# Fitting a nanobody to a Vibrio galatheae fimbrial protein

How does a binder grip a surface that offers little to hold? This site on a fimbrial protein from Vibrio galatheae is mostly strands and loops, rich in small residues, with scattered greasy and charged side chains. A partner must balance covering nonpolar surface against satisfying polar groups. All structures and binding outcomes here are computed predictions, and none comes from an assay.

Target sequence, possibly a single domain: MCLATTNVYASSDGSITFVGALTEPTCNVSINGQGTNATIRLPSVSARSLAAPGETAGATAFSFSLTDCVGSMNTASAFFEAGSAVDLRSGRLINSGTANNVSLQLRDGSALANVIKVGSAEQVEALTYVDVSSGSADLTYVVEYYAEEMTTPGVVSSTVTYSIQYK

Starting nanobody: EVQLVESGGGLVQPGGSLRLSCAASGFTFSDYSMSWVRQAPGKGLEWVSYIIDSGDLTNYADSVKGRFTISRDNSKNTLYLQMNSLRAEDTASYYCARGDSPDTRGGVWGQGTLVTVSS

The predicted pose of the binder on its target:
Amino acid sequence: MCLATTNVYASSDGSITFVGALTEPTCNVSINGQGTNATIRLPSVSARSLAAPGETAGATAFSFSLTDCVGSMNTASAFFEAGSAVDLRSGRLINSGTANNVSLQLRDGSALANVIKVGSAEQVEALTYVDVSSGSADLTYVVEYYAEEMTTPGVVSSTVTYSIQYK
Amino acid sequence: EVQLVESGGGLVQPGGSLRLSCAASGFTFSDYSMSWVRQAPGKGLEWVSYIIDSGDLTNYADSVKGRFTISRDNSKNTLYLQMNSLRAEDTASYYCARGDSPDTRGGVWGQGTLVTVSS
Repeated sequence: MCLATTNVYASSDGSITFVGALTEPTCNVSINGQGTNATIRLPSVSARSLAAPGETAGATAFSFSLTDCVGSMNTASAFFEAGSAVDLRSGRLINSGTANNVSLQLRDGSALANVIKVGSAEQVEALTYVDVSSGSADLTYVVEYYAEEMTTPGVVSSTVTYSIQYK
Repeated sequence: EVQLVESGGGLVQPGGSLRLSCAASGFTFSDYSMSWVRQAPGKGLEWVSYIIDSGDLTNYADSVKGRFTISRDNSKNTLYLQMNSLRAEDTASYYCARGDSPDTRGGVWGQGTLVTVSS
């Protein structure tokens, strides 16, 4: 089981920080080439594109590069942890920025119709596991703006911690 | 008015190719992910392919992987589906949709274009 620590930072257009700690190293992890902690920047979108509940916009891919994998393991997935920036009822990330009525939603990049319920143990069964038996793999996810209600302009920022689940 | 208009369908022999287009208007096309769905005669809607806003990430249903290619040109507000190696089971009405599904979740989708694959 990995312990994760959270780094706090600020961003202009939206960001997610991932922090992990491993007691049994299995793969090296780098997210979008930024090491184990990354900032993912979403594009600026019009609040008019997020005018009604359930609308999404600004979908942005990010990837975990797993390398130098050691040990007897076949497949891997990220697990996005519960925390203070996670709304456990919805599984979305809470905006700490100034924009109102907007959250961040994650999707499985290997099955984009599959919305990730952050913080939920359902992820263990629901997310795509990628073969790491060759010693490396990429895990791809998508983050997007999600309208909880009619949104207002402003900064969107959030954080989430993660671990890597092996099968 | 928000509008999606599909075109490019028609009759084609098995093994043939078609390219579908979807012209978008009335909204900021580049802000949204897009999908193709299809409906075979007498069947429900089947998701075919998905592309995120930027075009950098795509997914396909297993039944079309390796044969179909989704793409978009955000400067022309147009979504495309290149369909190669067509099979009789690809016969369906094809719809483009804003987002991951056309059916109930804020569904913005077109009138469809019919593809018939017949020998």

Numbering runs sequentially along each chain, not by an antibody scheme, and CDR1 to CDR3 are the nanobody's binding loops. Every mutation is in the nanobody. Each mutant is made from and compared with the current lead, initially the starting sequence, and is dropped unless it takes over.

## Leucine 57 to histidine

How does a polar ring fare at this CDR2 position?

Prediction: The mutant underperforms badly in silico. Leu57 lies against the target's Ala61, Gly109, Leu112 and Thr140, whereas the histidine version finds no reliable pose. The ring probably suits this largely nonpolar patch poorly.

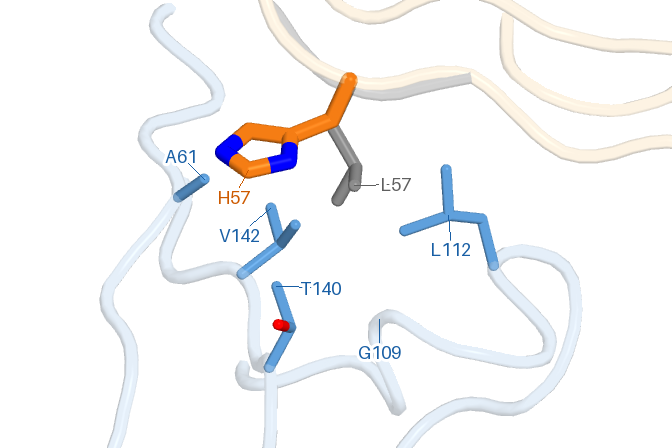
Leucine 57 to histidine, overlaid on the lead's pose near target Ala61, Leu112 and Thr140, with the old side chain gray, the new orange and target residues blue. Only one of the repeated predictions is pictured each time, with dashes for its possible hydrogen bonds; the text goes by what most predictions agree on, which may be fewer bonds.

## Isoleucine 52 to glutamate, asparagine 59 to tyrosine

What follows from adding a charge and a ring to CDR2?

Prediction: The pair underperforms by a wide margin in silico. Ile52 touches the target's Ala59 and Asn59 its Leu112, but the mutant cannot be placed with confidence. Either a charge beside alanine or the ring's bulk could be responsible.

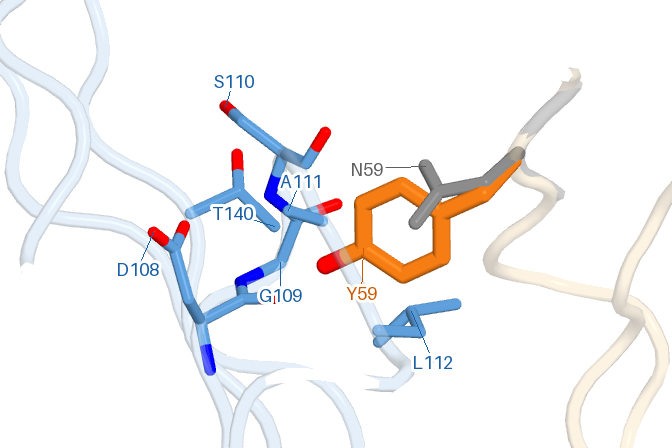
Asparagine 59 to tyrosine, overlaid on the lead's pose near target Gly109, Ser110 and Leu112.

## Tyrosine 50 to valine, aspartate 100 to glycine

What happens when side chains shrink in both CDR2 and CDR3?

Prediction: In silico, the mutant severely underperforms. In the lead, Tyr50 covers target Leu112 and Asp100 forms a salt bridge with target Arg107. With both trimmed, no dependable pose emerges, and their effects cannot be separated.

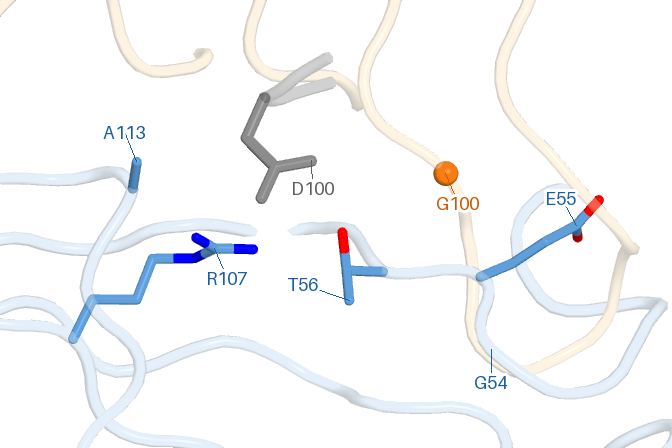
Aspartate 100 to glycine, overlaid on the lead's pose near target Arg107 and Ala113.

## Tyrosine 32 to phenylalanine, leucine 57 to threonine

What if CDR1 loses a hydroxyl while CDR2 gains one?

Prediction: This combination greatly underperforms in silico. Its binding mode is unresolved. Phenylalanine lacks the hydroxyl with which Tyr32 can hydrogen-bond to the backbone of target Ser49, and threonine is shorter and more polar than leucine. Either may matter.

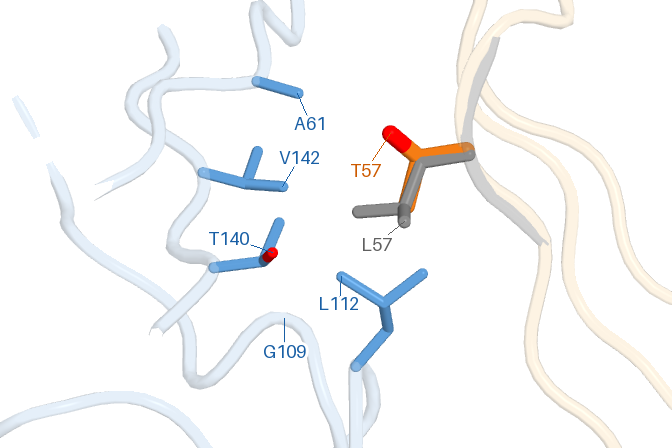
Leucine 57 to threonine, overlaid on the lead's pose near target Ala61, Leu112 and Thr140.

## Leucine 57 to glycine

How does the design respond to having no side chain here?

Prediction: It heavily underperforms in silico. No convincing complex forms. Glycine cannot cover the patch around target Leu112 and also loosens the backbone, so the leucine seems to help anchor CDR2.

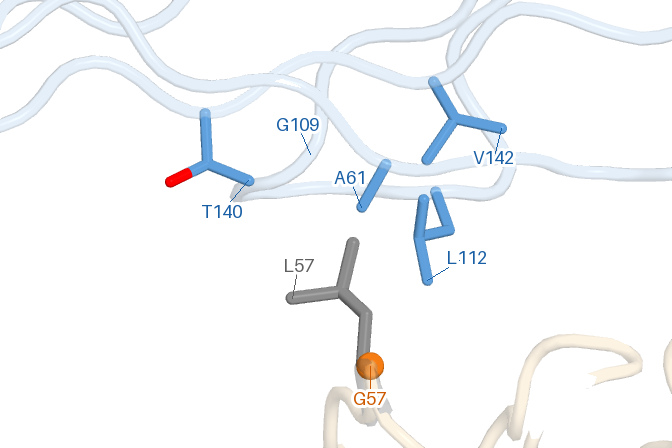
Leucine 57 to glycine, overlaid on the lead's pose near target Gly109, Leu112 and Thr140.

## Aspartate 53 to glutamate

What does a longer acid do in CDR2?

Prediction: The mutant plainly underperforms in silico. Asp53 hydrogen-bonds to the backbone of target Gly58 and Ala59, while the glutamate version has an uncertain pose. The charge is unchanged, so the added reach probably misplaces the carboxylate.

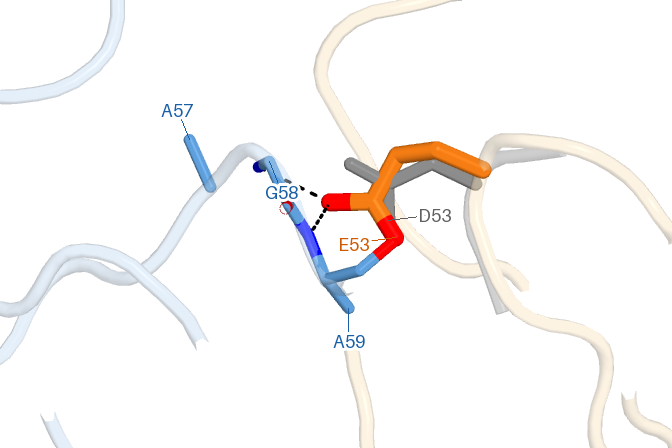
Aspartate 53 to glutamate beside target Ala57, Gly58 and Ala59.

## Aspartate 100 to phenylalanine

How does an aromatic ring compare with an acid in CDR3?

Prediction: The mutant outperforms in silico and becomes the current lead. The salt bridge to target Arg107 goes, but Phe100 rests against both Arg107 and Leu112. Elsewhere, the binder's Tyr50 gains contact with target Ala113, Ile52 reaches Leu112, and Asp31 hydrogen-bonds to the Ser46 backbone. Arginine's flat end and hydrocarbon stem can accommodate a ring, and burying them may repay more than an exposed ion pair.

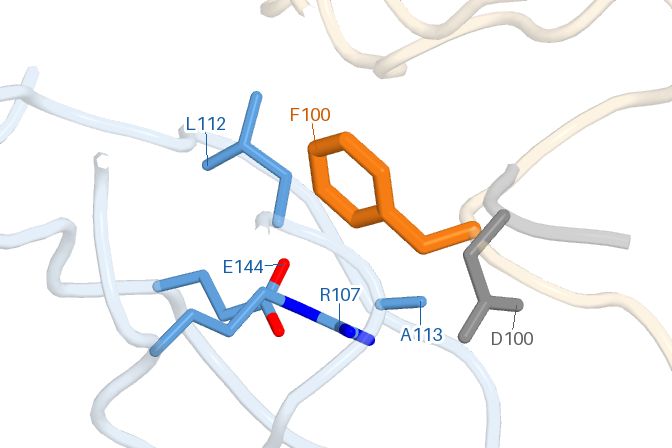
Aspartate 100 to phenylalanine beside target Arg107, Leu112 and Ala113.

## Leucine 57 to methionine, phenylalanine 100 to tyrosine

What comes of these conservative substitutions together?

Prediction: They underperform sharply in silico. Met57 keeps target Gly109 and Leu112 but trades Thr140 for Ala61 and Val142. Tyr100 only grazes Arg107 and leaves Leu112, and the binder's Asp31 loses its bond to Ser46. The hydroxyl may displace the ring, though methionine could share the blame.

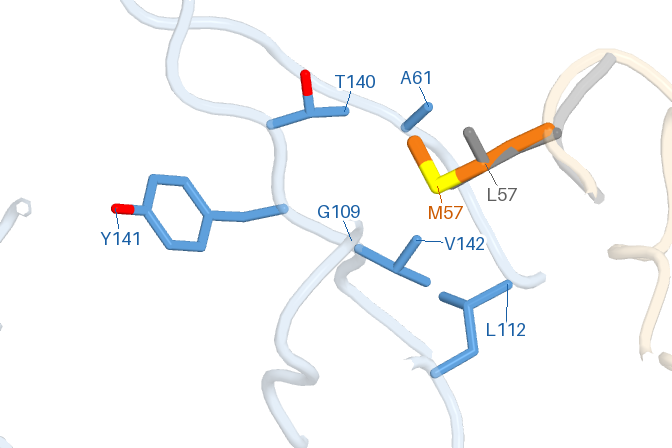
Leucine 57 to methionine beside target Ala61, Leu112, Thr140 and Val142.

## Tyrosine 32 to histidine

What does a smaller ring do in CDR1?

Prediction: The mutant roughly matches the current lead in silico and is not kept. His32 still touches target Ser49, but its hydrogen bond moves from that residue's backbone to Thr56's, apparently an even exchange.

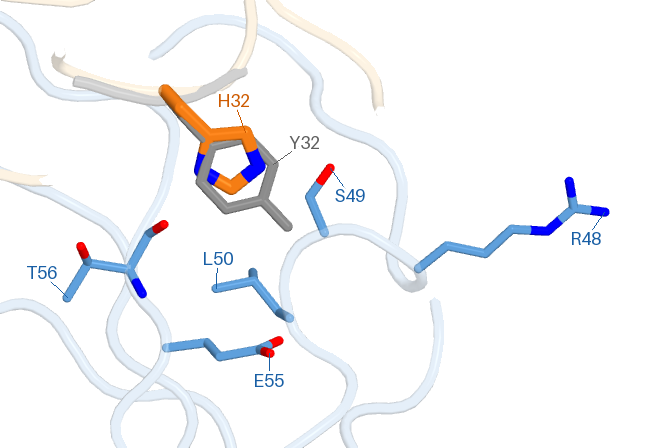
Tyrosine 32 to histidine beside target Ser49 and Thr56.

## Leucine 57 to tyrosine, asparagine 59 to tyrosine

How do paired tyrosines fare in CDR2?

Prediction: In silico, they underperform by a large margin. Tyr57 touches only target Ala61, giving up Gly109, Leu112 and Thr140. In the current lead, Asn59 hydrogen-bonds to the backbone of Gly109, Ala111 and Leu112; Tyr59 bonds to Ser110's instead. The binder's Ile52 also loses Leu112. Together the rings seem too bulky for this loop.

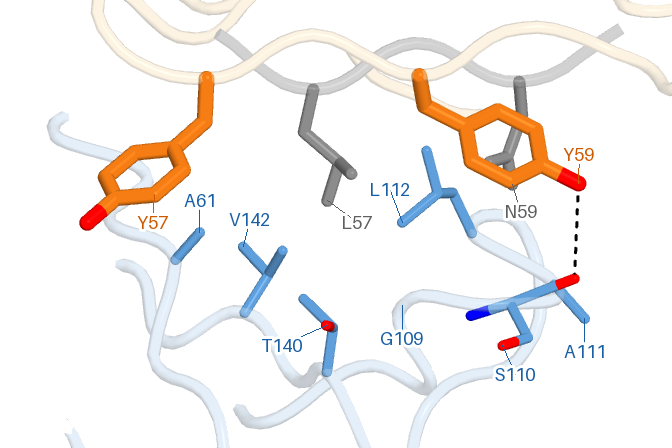
Leucine 57 to tyrosine and asparagine 59 to tyrosine beside target Ala61, Ser110 and Leu112.

## Leucine 57 to glycine, with Phe100 present

How does this mutation behave in the newer background?

Prediction: The mutant greatly underperforms in silico. Without leucine against target Gly109, Leu112 and Thr140, the pose is again unreliable. Phe100 apparently cannot compensate.

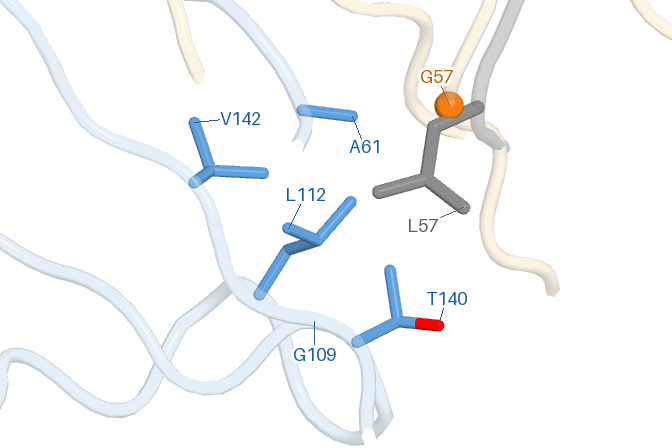
Leucine 57 to glycine beside target Gly109, Leu112 and Thr140.

## Tyrosine 32 to histidine, serine 33 to alanine

What happens when these CDR1 neighbours change together?

Prediction: The pair outperforms in silico, and both mutations pass into the current lead. His32 again touches target Ser49 and bonds to the Thr56 backbone. Ser33 only brushes target Ala59, and Ala33 makes no lasting contact. Since histidine alone is neutral, the gain appears to need alanine, by itself or in combination. The contacts do not explain why.

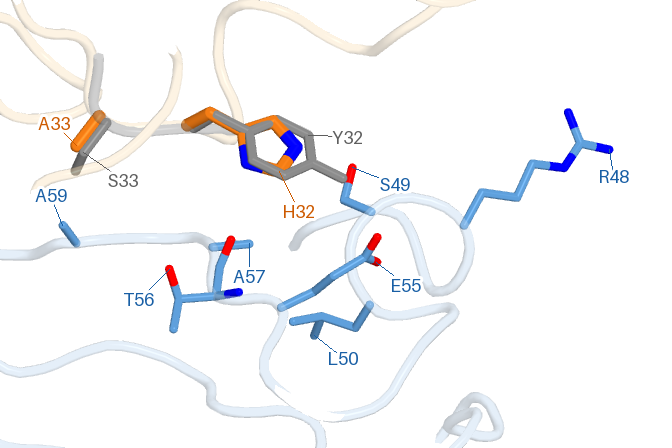
Tyrosine 32 to histidine and serine 33 to alanine beside target Ser49, Thr56 and Ala59.

## Aspartate 31 to tyrosine, phenylalanine 100 to valine

What if CDR1 gains a ring and CDR3 loses one?

Prediction: The mutant markedly underperforms in silico. Tyr31 keeps the main-chain bond to target Gly58 but loses aspartate's hydrogen bonds to Ser49 and the Ser46 backbone. Val100 retains Arg107 and Leu112 but misses target Ala59, which Phe100 reaches in this lead. Both losses plausibly contribute.

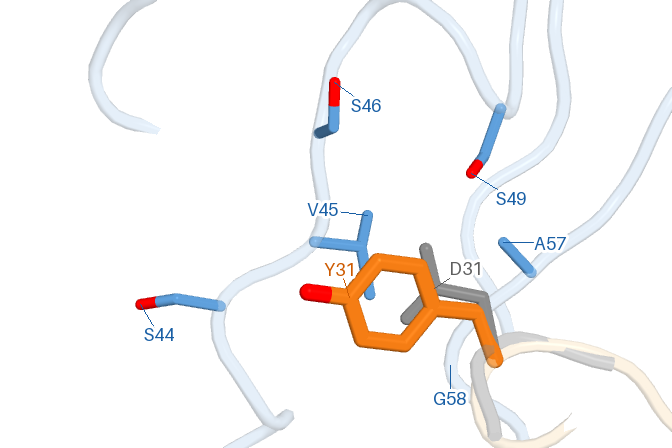
Aspartate 31 to tyrosine beside target Val45, Ser46, Ser49 and Gly58.

## Asparagine 59 to leucine

How does a nonpolar side chain of similar size fare in CDR2?

Prediction: It underperforms severely in silico. Leu59 touches target Ser110 and Leu112, but the hydrogen bonds to the backbone of Gly109, Ala111 and Leu112 vanish. The binder's Tyr50 also loses Ala113, and Leu57 loses Gly109. The asparagine amide probably holds this target loop in register.

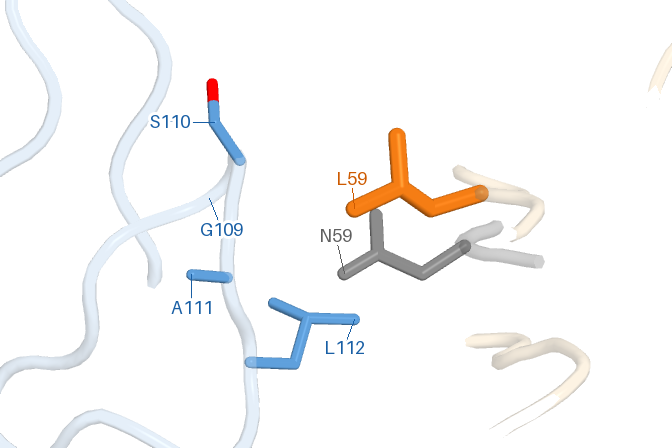
Asparagine 59 to leucine beside target Gly109, Ala111 and Leu112.

## Arginine 105 to leucine

What does removing this CDR3 charge do?

Prediction: The mutant performs about level with the current lead in silico and is dropped. Arg105's contact with target Gly54 disappears, as does the salt bridge between binder Arg98 and target Glu55. Neither seems to contribute much.

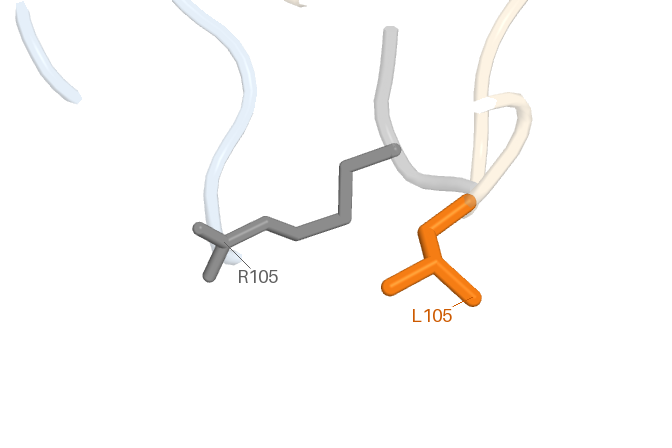
Arginine 105 to leucine, with the lead overlaid on the mutant's pose and no target residue near enough to draw.

## Aspartate 31 to glutamate, asparagine 59 to leucine

What results from pairing a longer CDR1 acid with leucine in CDR2?

Prediction: The pair badly underperforms in silico. No trustworthy pose remains to preserve the hydrogen bonds of either Asp31 or Asn59. Leu59 is very costly alone, so glutamate's share is unknown.

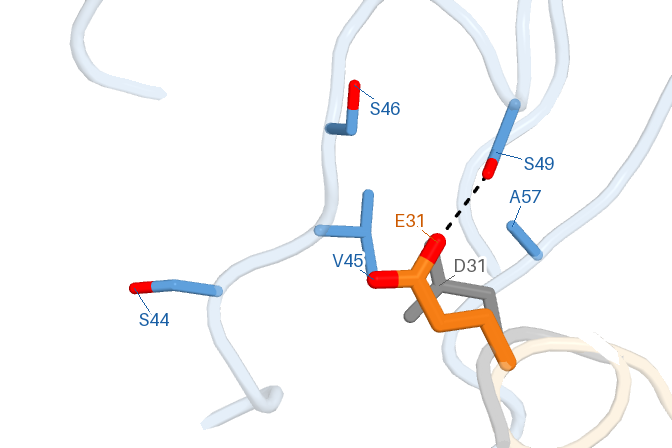
Aspartate 31 to glutamate beside target Val45, Ser46 and Ser49.

## Phenylalanine 100 to aspartate

How does the original acid fare alongside His32 and Ala33?

Prediction: In silico, the reversion strongly underperforms. The salt bridge to target Arg107 returns, but contact with the target's Ala59 and Leu112 goes. The binder's Asp31, Tyr50 and Leu57 lose Ser46, Ala113 and Ala61 respectively, suggesting that the ring helps seat the whole interface.

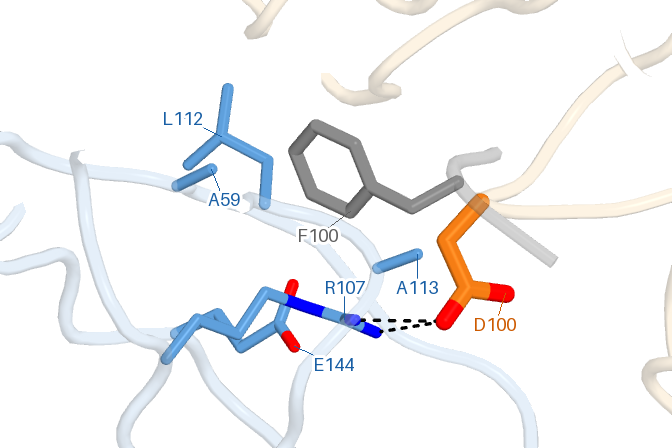
Phenylalanine 100 to aspartate beside target Ala59, Arg107 and Leu112.

## Asparagine 59 to glutamine, phenylalanine 100 to isoleucine

What do a longer amide and a branched hydrocarbon do together?

Prediction: They clearly underperform in silico. Gln59 bonds to the backbone of target Ser110 and Leu112, forfeiting the bonds to Gly109 and Ala111. Ile100 keeps Arg107 and Leu112 but misses target Ala59. Each retains some of the original chemistry, probably with a poorer fit, and neither is isolated here.

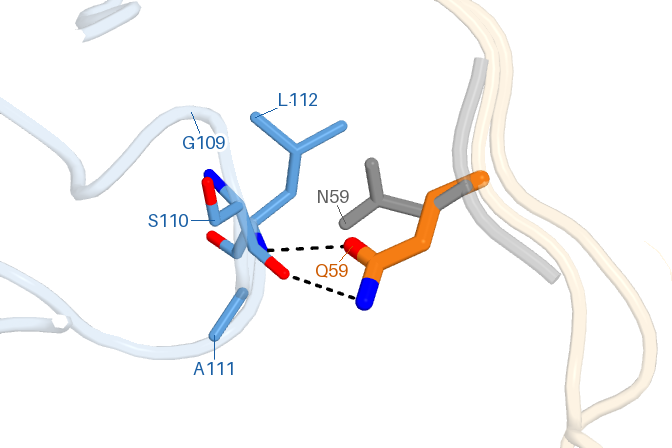
Asparagine 59 to glutamine beside target Ser110, Ala111 and Leu112.

## What this target wants

The best design carries tyrosine 32 to histidine, serine 33 to alanine and aspartate 100 to phenylalanine. It far outperforms the start in silico, although its predicted interface is only moderately confident.

Final nanobody: EVQLVESGGGLVQPGGSLRLSCAASGFTFSDHAMSWVRQAPGKGLEWVSYIIDSGDLTNYADSVKGRFTISRDNSKNTLYLQMNSLRAEDTASYYCARGFSPDTRGGVWGQGTLVTVSS

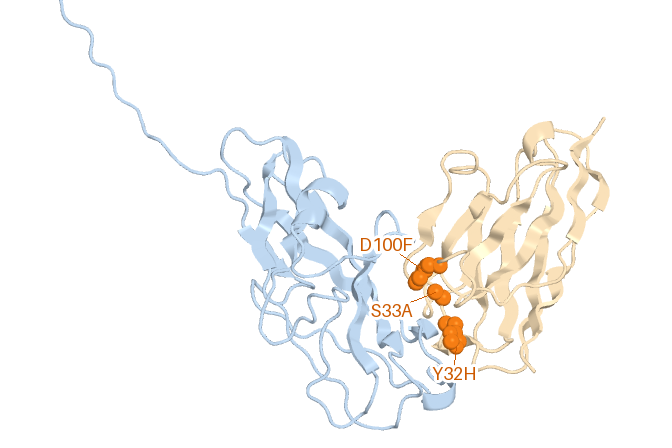
The final complex, with the target pale blue, the binder pale orange and the side chains that differ from the start as orange spheres.

The predictions favor nonpolar cover around target Leu112, supplied by the binder's Tyr50, Ile52, Leu57 and Phe100. Leucine at 57 and phenylalanine at 100 have the clearest support, with the ring preferred to an acid even opposite Arg107.

They also favor short polar side chains that meet the target's backbone: Asn59 at the Gly109 to Leu112 loop, Asp53 at Gly58 and Ala59, and Asp31 at Ser46. Asp31, like Tyr50 and Ile52, is only tested in combination. His32 is favored together with Ala33, while Arg105 appears dispensable.

The changes to avoid, on these predictions, are removing the side chain at 57 or putting a polar ring there, lengthening the acid at 53, replacing the amide at 59 with hydrocarbon, and trading the ring at 100 for a salt bridge.